# A helical minibinder on a bacterial STAS domain-containing protein

The target is a STAS domain-containing protein from Bacteria.

Target sequence: MSLKTRNKDGILIFDIDGDDLATFKDDLRIIIEEAAKKTNKIIINLKELQNINSHLIGVISSSKRMLSGLHGDLVVINASEKIQNIFKVVHLDKIIKITTSESEAVSYLKKI

Starting binder sequence: SQRQDLIEIYELAARLYNLISSAAKAKGMEGNPLARRLLSSLKNIMRRIKELIAAGEDDMEEPIDDLIFDYFDVLGKKDEIVN

Predicted complex (target, then binder):
Amino acid sequence: MSLKTRNKDGILIFDIDGDDLATFKDDLRIIIEEAAKKTNKIIINLKELQNINSHLIGVISSSKRMLSGLHGDLVVINASEKIQNIFKVVHLDKIIKITTSESEAVSYLKKI
Amino acid sequence: SQRQDLIEIYELAARLYNLISSAAKAKGMEGNPLARRLLSSLKNIMRRIKELIAAGEDDMEEPIDDLIFDYFDVLGKKDEIVN
């Protein structure tokens, strides 16, 4: 059982949708944390996600903290305006880079 | 401002505390180890915010980031207590 993933220049991209949240539930953290052992540069693509839950927010936050400890980073891309507003209200955007451009995220991660 | 950020994180932590505390009471889980740990973490966050506001330091970026991470550690686990 696996999330949809892509690799661009050693950067791992997770393409997460609503079916993935229902299917993987608590395993999401494990899957992303195991990937972090193999690369310190991760993109979470939320283009196909209509609704975010507190578990995914927690996974994003904990994964960022771990990757920063490995001198890497995590970037979130393509969150809807609704999800971006949630991120701003809870201050997630203060600790996570959020953008609407996959190419910008890849360029940023390649420079660190 | 960093002071306004602290106030907002405090309010987030307080609301999450009340949510978890109310759900734990409704389910008879007041003694549940996870519920106790999550509530303790939120009290710690609120205490640290009061201390930072009282200290009045000029640059609180790192402690604010730590508070945000700690808040999300609780938020990410709340559904194990909250329906």

The structures here are computed models, and every effect on binding is likewise a calculated estimate of the interface, not a laboratory measurement.

## Helix 3 beside Arg29, and helix 1 at His91

The first variant carried glutamic acid in place of Asp73, on helix 3 of the binder. Predicted binding was essentially unchanged, and the working design stayed as it was. Asp73 had no steady contact with the target. The longer Glu73 only grazed the target's Arg29 and Ser62, while the binder's Asp5, far off on helix 1, now also lay against the target's Lys94. The mutation kept the negative charge and added a little reach, and such slight contact probably mattered little either way.

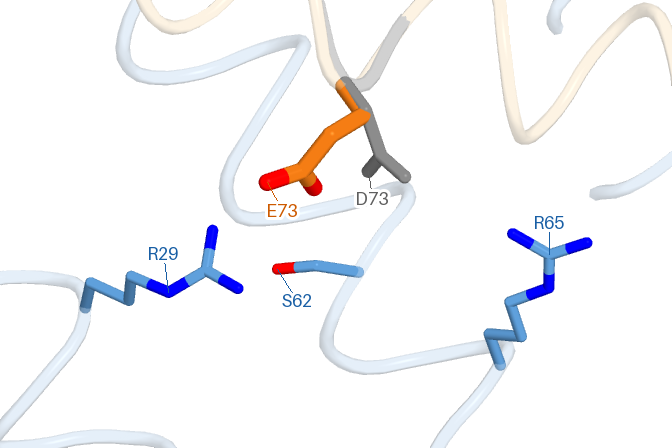
Close-up of glutamic acid in place of Asp73, with the old side chain in gray, the new one in orange and the target's Arg29, Ser62 and Arg65 in blue. In every panel, a dashed line is a polar contact in that particular model; the text goes by what most predictions agree on, which may be fewer bonds.

The next variant placed lysine in place of Glu8, on helix 1. It was predicted to weaken binding greatly, so the mutation was not kept. In the working design, Glu8 both hydrogen-bonded to the target's His91 and packed against it. Lys8 still rested on His91 but made no hydrogen bond. Elsewhere, the binder's Ile68 lost its contact with the target's Lys94, and the binder's Glu80 came close to the target's Asp26, which carries the same charge. The likeliest reason is that a positive side chain is a poor substitute for a negative one beside this histidine.

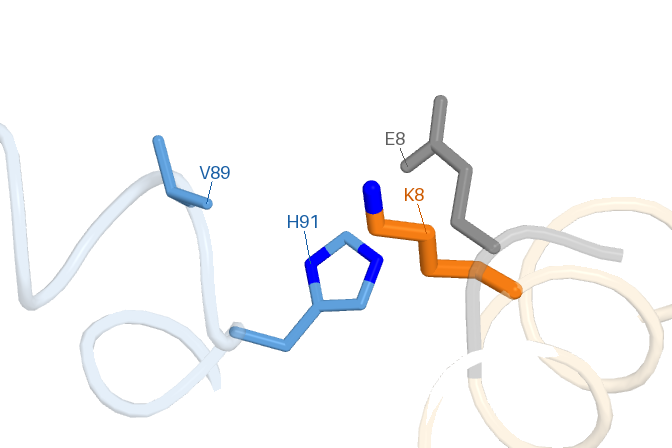
Close-up of lysine in place of Glu8, with the target's Val89 and His91.

Alanine in place of Glu8 tested the same position without any charge. Predicted affinity fell clearly, though not as far as with lysine, and Glu8 was retained. Ala8 still touched the target's His91, but it is too short and nonpolar to hydrogen-bond through its side chain. Two contacts appeared elsewhere: the binder's Asp5 packed against the target's Lys94, and the binder's Asp79 hydrogen-bonded to the target's Ser54. They did not make up the difference. Taken together, the two variants suggest that the acidic group at position 8 is useful, and that reversing its charge costs more than removing it.

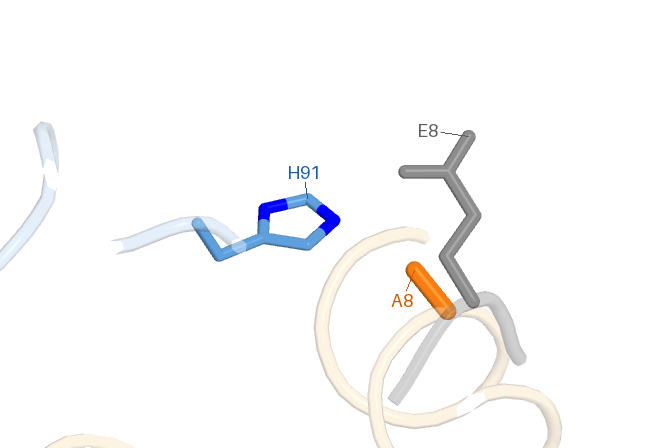
Close-up of alanine in place of Glu8, with the target's His91.

## Helix 3: Gly76, Ile64 and Lys78

Helix 3 was next changed near its far end, with serine in place of Gly76. This variant was predicted to bind far more weakly, and the glycine stayed. The contacts alone would have suggested otherwise. Gly76 only brushed the target's Ser54, His55 and Gly58, whereas Ser76 hydrogen-bonded to the target's Arg29 and packed against Gly58. The new contacts therefore don't explain the loss. One possibility is that the helix sits so close to the target here that even a small side chain is unwelcome.

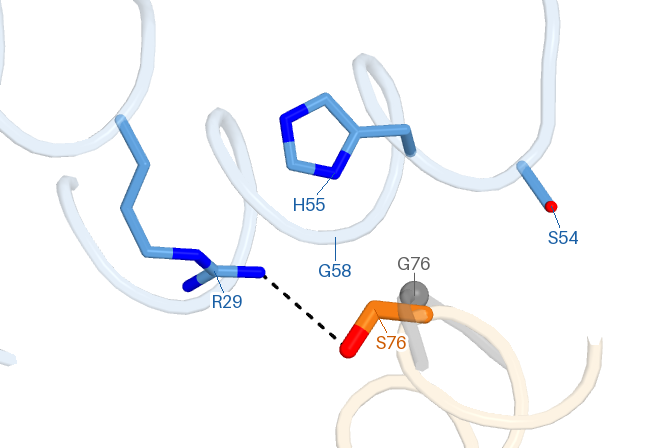
Close-up of serine in place of Gly76, with the target's Arg29, Ser54, His55 and Gly58.

At the other end of helix 3, the variant had tryptophan in place of Ile64. Predicted binding was reduced, and the working design did not change. Ile64 had made no steady contact with the target, while the much larger Trp64 lay against the target's Lys94. That gain in contact came with a poorer prediction, and nothing in the contacts accounts for it. The case is a useful caution: a bulky side chain that reaches the target does not necessarily improve the interface as a whole.

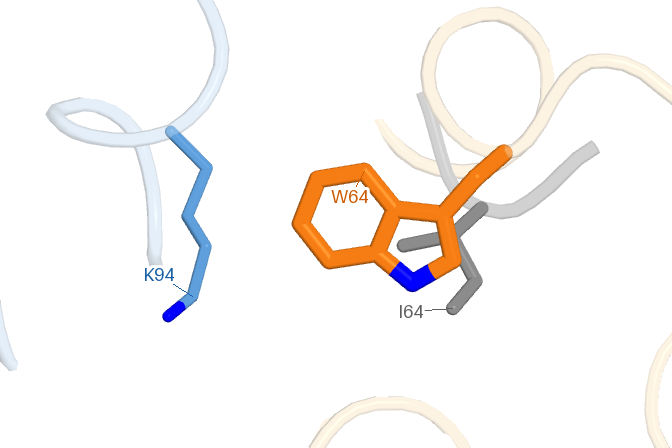
Close-up of tryptophan in place of Ile64, with the target's Lys94.

Serine in place of Lys78, two residues beyond Gly76, came next. It too was predicted to weaken binding, by a plain margin, and Lys78 was kept. The lysine had made only a glancing contact with the target's Ser54, and the shorter Ser78 made no steady contact at all. Losing so light a touch is a thin explanation, so the cause remains open.

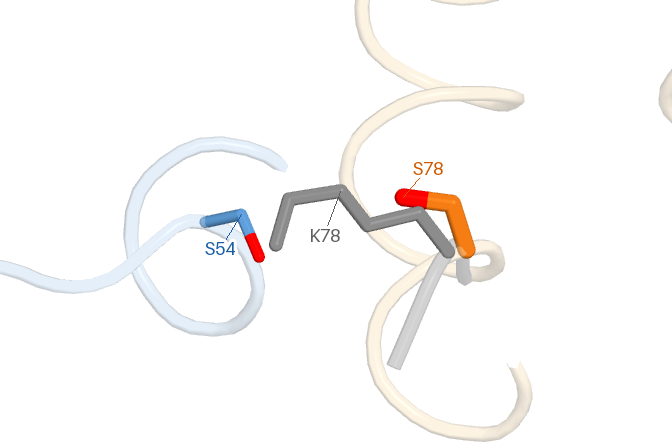
Close-up of serine in place of Lys78, with the target's Ser54.

## Helix 3: Asp65 against Ile95

Another variant had isoleucine in place of Asp65, near the start of helix 3. Predicted affinity rose clearly, and the mutation was carried forward into the working design. Both side chains packed against the same residue, the target's Ile95. What changed was the chemistry: a charged group had been resting on a greasy one, and now two greasy side chains met. That better match probably explains the gain. The binder's Asp5 also packed against the target's Lys94 in the new model, in addition to the salt bridge it already made there.

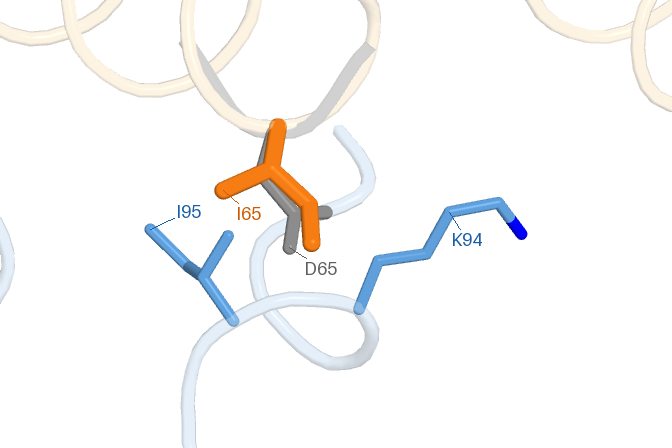
Close-up of isoleucine in place of Asp65, with the target's Lys94 and Ile95.

## The center of helix 3: Phe69, Leu75 and Phe72

With Ile65 in place, the next variant had glutamine in place of Phe69. Predicted binding dropped severely, and Phe69 was kept. The phenylalanine had packed against four target residues: Ser61, Lys64, Arg65 and Ile95. With Gln69, the model no longer settled on a trustworthy placement of the binder, so no new contacts can be read. A likely reason is that a polar side chain cannot replace the broad nonpolar surface of the ring.

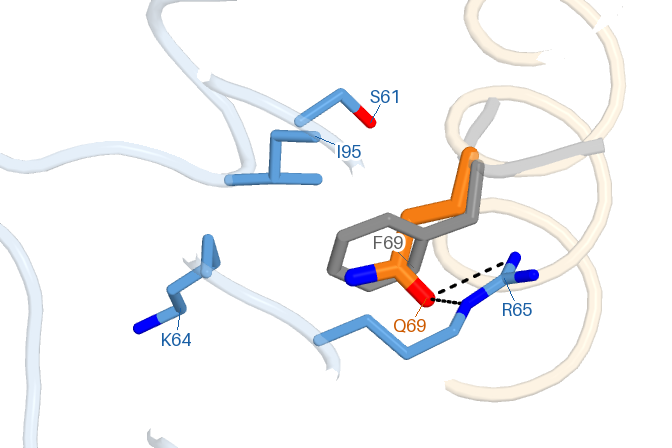
Close-up of glutamine in place of Phe69, with the target's Ser61, Lys64, Arg65 and Ile95.

Aspartic acid in place of Leu75 was tried further along the helix. This variant was also predicted to bind far more weakly, and the leucine stayed. Leu75 had packed against the target's Ser54. Once it became Asp75, the predicted arrangement of the two proteins was too uncertain to interpret. The mutation put a negative charge where there had been a nonpolar side chain, which probably disfavors close packing.

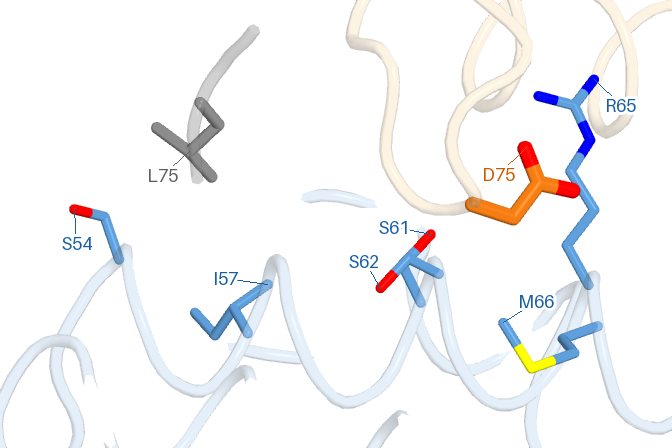
Close-up of aspartic acid in place of Leu75, laid onto the earlier design's pose, with the target's Ser54, Ile57, Ser61, Ser62, Arg65 and Met66.

Position 69 was then revisited with asparagine in place of Phe69. Predicted affinity again fell steeply, leaving the working design as it was. As with glutamine, the model gave no dependable docked arrangement, so the phenylalanine's contacts had no readable successor. Asparagine is polar and smaller still, and the result fits the same inference: this spot favors a large nonpolar group.

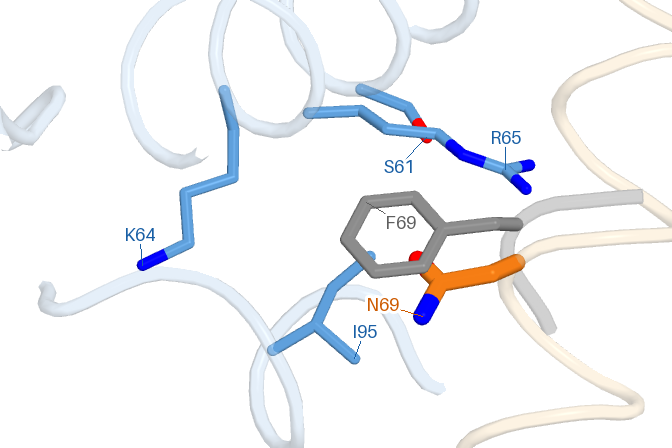
Close-up of asparagine in place of Phe69, with the target's Ser61, Lys64, Arg65 and Ile95.

One helical turn along from residue 69, a variant had leucine in place of Phe72. Binding was predicted to be clearly stronger, and Leu72 joined Ile65 in the working design. This happened despite a shorter list of contacts. Phe72 had packed against the target's Ile57, Ser61, Val90, His91, Leu92 and Ile95, while Leu72 kept only Ser61, Val90 and Leu92. The binder's Leu12, on helix 1, also lost its contact with Val90. Contact number clearly doesn't explain the gain. Perhaps the smaller side chain, still nonpolar, simply fits this crowded surface more comfortably.

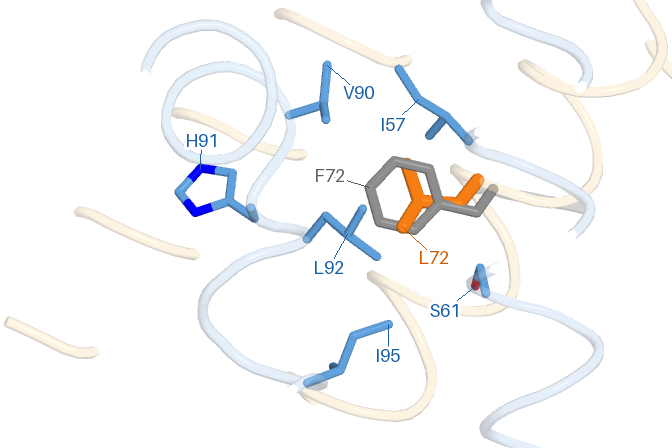
Close-up of leucine in place of Phe72, with the target's Ile57, Ser61, Val90, His91, Leu92 and Ile95.

The following variant returned an aromatic ring to that position, with tyrosine in place of Leu72. Predicted binding became much weaker, and Leu72 was retained. On paper Tyr72 had more to offer: it packed against the target's Ile57, Ser61, Val90 and Leu92, and its side chain hydrogen-bonded to the backbone of Val90. Against that, the binder's Gly76 lost a backbone hydrogen bond to the target's His55. The added bulk and polarity may suit this position poorly, which would agree with leucine also having been favored over phenylalanine.

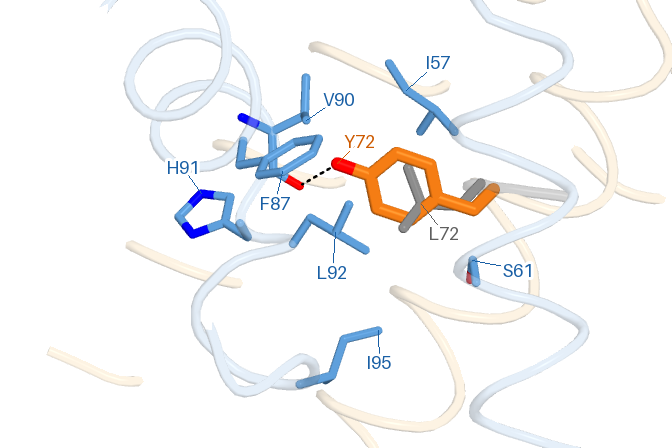
Close-up of tyrosine in place of Leu72, with the target's Ile57, Ser61, Phe87, Val90, His91, Leu92 and Ile95.

## Phe69 and its neighbor Asp66

Next came valine in place of Phe69, a nonpolar but much smaller side chain. It was predicted to weaken binding greatly, and the working design stood. Val69 touched only the target's Arg65, giving up Ser61, Lys64 and Ile95. Nearby on the binder, Asp66 also lost its salt bridge with Arg65. Being nonpolar was evidently not enough in the prediction, and valine's small size is the likely shortcoming.

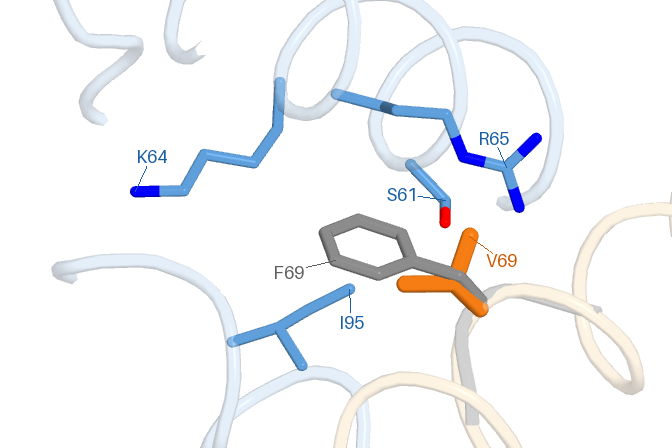
Close-up of valine in place of Phe69, with the target's Ser61, Lys64, Arg65 and Ile95.

Methionine in place of Phe69 offered a longer nonpolar side chain. Predicted affinity still fell, but less drastically than with the other substitutions so far at this position, and Phe69 was kept. Met69 packed against the target's Arg65 and Ile95 but not Ser61 or Lys64, and the salt bridge between the binder's Asp66 and the target's Arg65 was again missing. Its greater size probably let methionine replace part of what the ring provides, though not all of it.

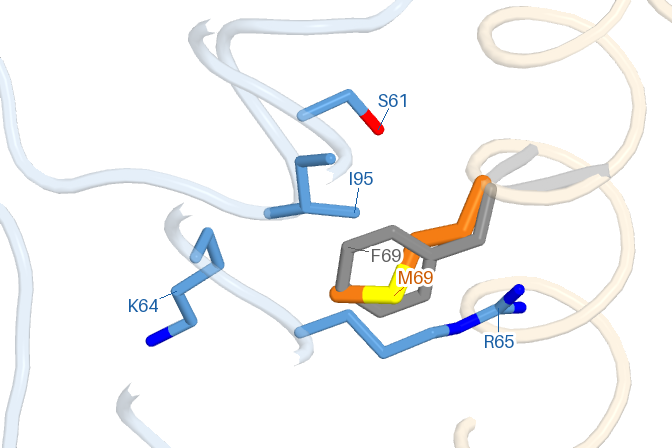
Close-up of methionine in place of Phe69, with the target's Ser61, Lys64, Arg65 and Ile95.

A charged side chain was tested here too, with lysine in place of Phe69. The variant was predicted to bind much less well, and it was set aside. No reliable placement on the target emerged, so its contacts cannot be described. Since the phenylalanine sat against the target's Lys64 and Arg65, a positive charge at this point would probably be repelled.

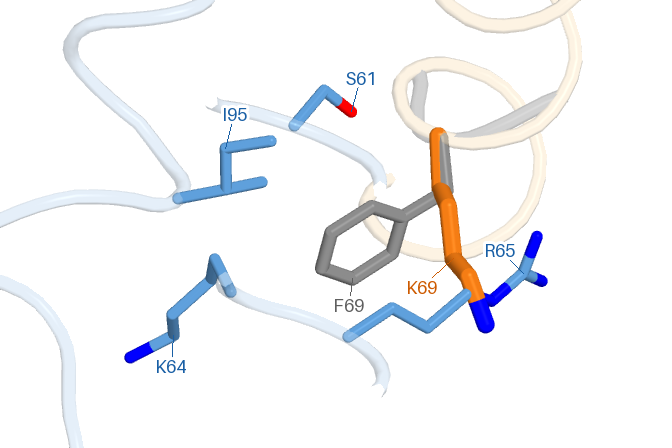
Close-up of lysine in place of Phe69, laid onto the earlier design's pose, with the target's Ser61, Lys64, Arg65 and Ile95.

## Helix 1: Asp5 and Ile9

Back on helix 1, a variant had glutamic acid in place of Asp5. Predicted binding was about the same, and Asp5 remained. The aspartic acid had packed against the target's Lys94 and formed a salt bridge with it. Glu5 did both as well, and also touched the target's His91. Because the negative charge and its partner were preserved, it is reasonable that little changed.

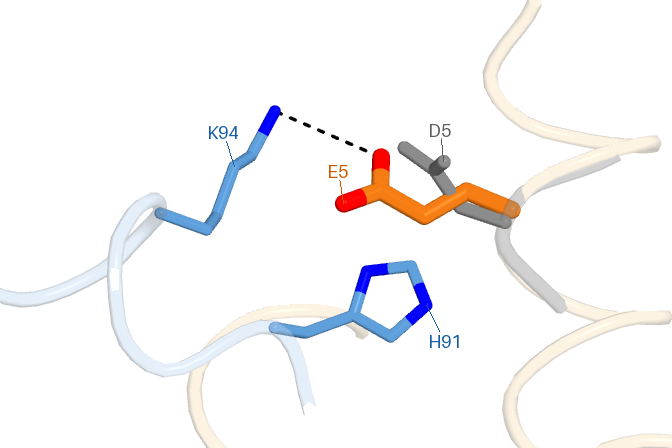
Close-up of glutamic acid in place of Asp5, with the target's His91 and Lys94.

One helical turn further on, lysine in place of Ile9 was examined. Predicted affinity fell sharply, and Ile9 was kept. The isoleucine had only skimmed the target's His91, and the lysine variant gave no pose firm enough to read. So light a contact cannot account for so large a loss. A charge replacing a nonpolar side chain may have upset something other than direct contact, but the models don't show what.

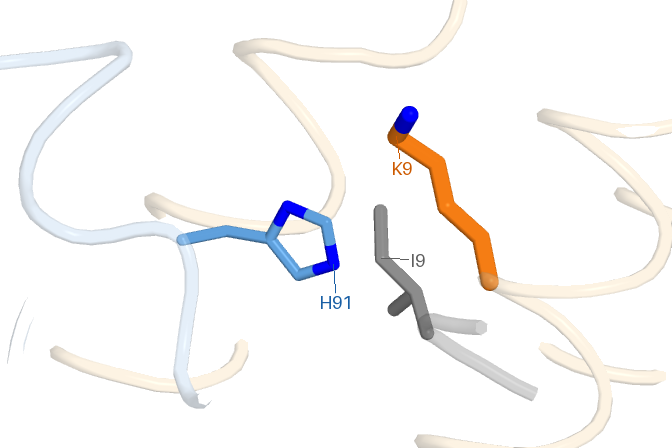
Close-up of lysine in place of Ile9, laid onto the earlier design's pose, with the target's His91.

## The assembled interface

The best design overall was the working design holding two mutations, isoleucine in place of Asp65 and leucine in place of Phe72. It was predicted to bind far more strongly than the starting binder, with a confidently modelled interface.

Final binder sequence: SQRQDLIEIYELAARLYNLISSAAKAKGMEGNPLARRLLSSLKNIMRRIKELIAAGEDDMEEPIIDLIFDYLDVLGKKDEIVN

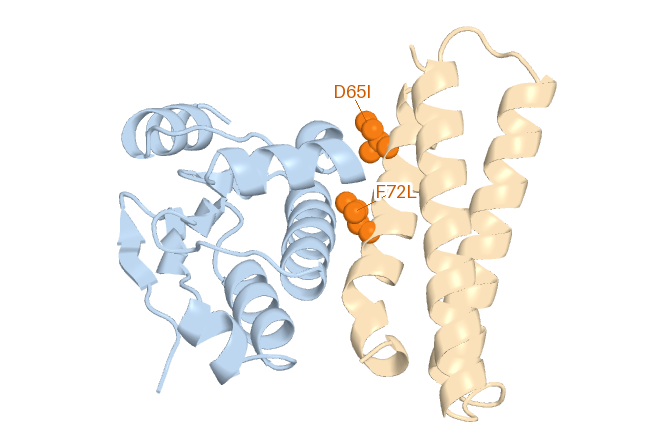
The whole final complex, with the target in pale blue, the binder in pale orange and the side chains that differ from the start shown as orange spheres.

## What this target wants from a binder

The predictions favor a nonpolar strip along the binder's helix 3, bordered by acidic side chains. Phe69 is its best-tested member. Every replacement was predicted to weaken binding, methionine least, so this position calls for a large nonpolar side chain, preferably the aromatic ring, against the target's Ser61, Lys64, Arg65 and Ile95. Position 72 also faces a nonpolar patch, around Val90 and Leu92, but there leucine was favored over both phenylalanine and tyrosine. Position 65 favors isoleucine over aspartic acid against Ile95. Leu75 should probably stay nonpolar, although only aspartic acid was tried in its place.

The acidic side chains answer the target's basic ones. At position 5, either aspartic or glutamic acid serves to pair with Lys94. At position 8, glutamic acid is favored beside His91, with alanine worse and lysine worse still. Asp66 and Asp70 form salt bridges with Arg65 in the final model and look worth keeping, though neither was itself varied.

Some positions are best left alone for reasons the contacts don't settle. Gly76, whose backbone hydrogen-bonds to His55, did not tolerate serine in the predictions, and the changes tried at Ile9, Ile64 and Lys78 also cost predicted affinity. What to avoid, then, is polar or positively charged groups in the nonpolar strip, lysine at positions 8 and 9, and added bulk at positions 64, 72 and 76. Nor should contacts simply be counted: leucine at position 72 made fewer than phenylalanine or tyrosine, yet was predicted to bind best.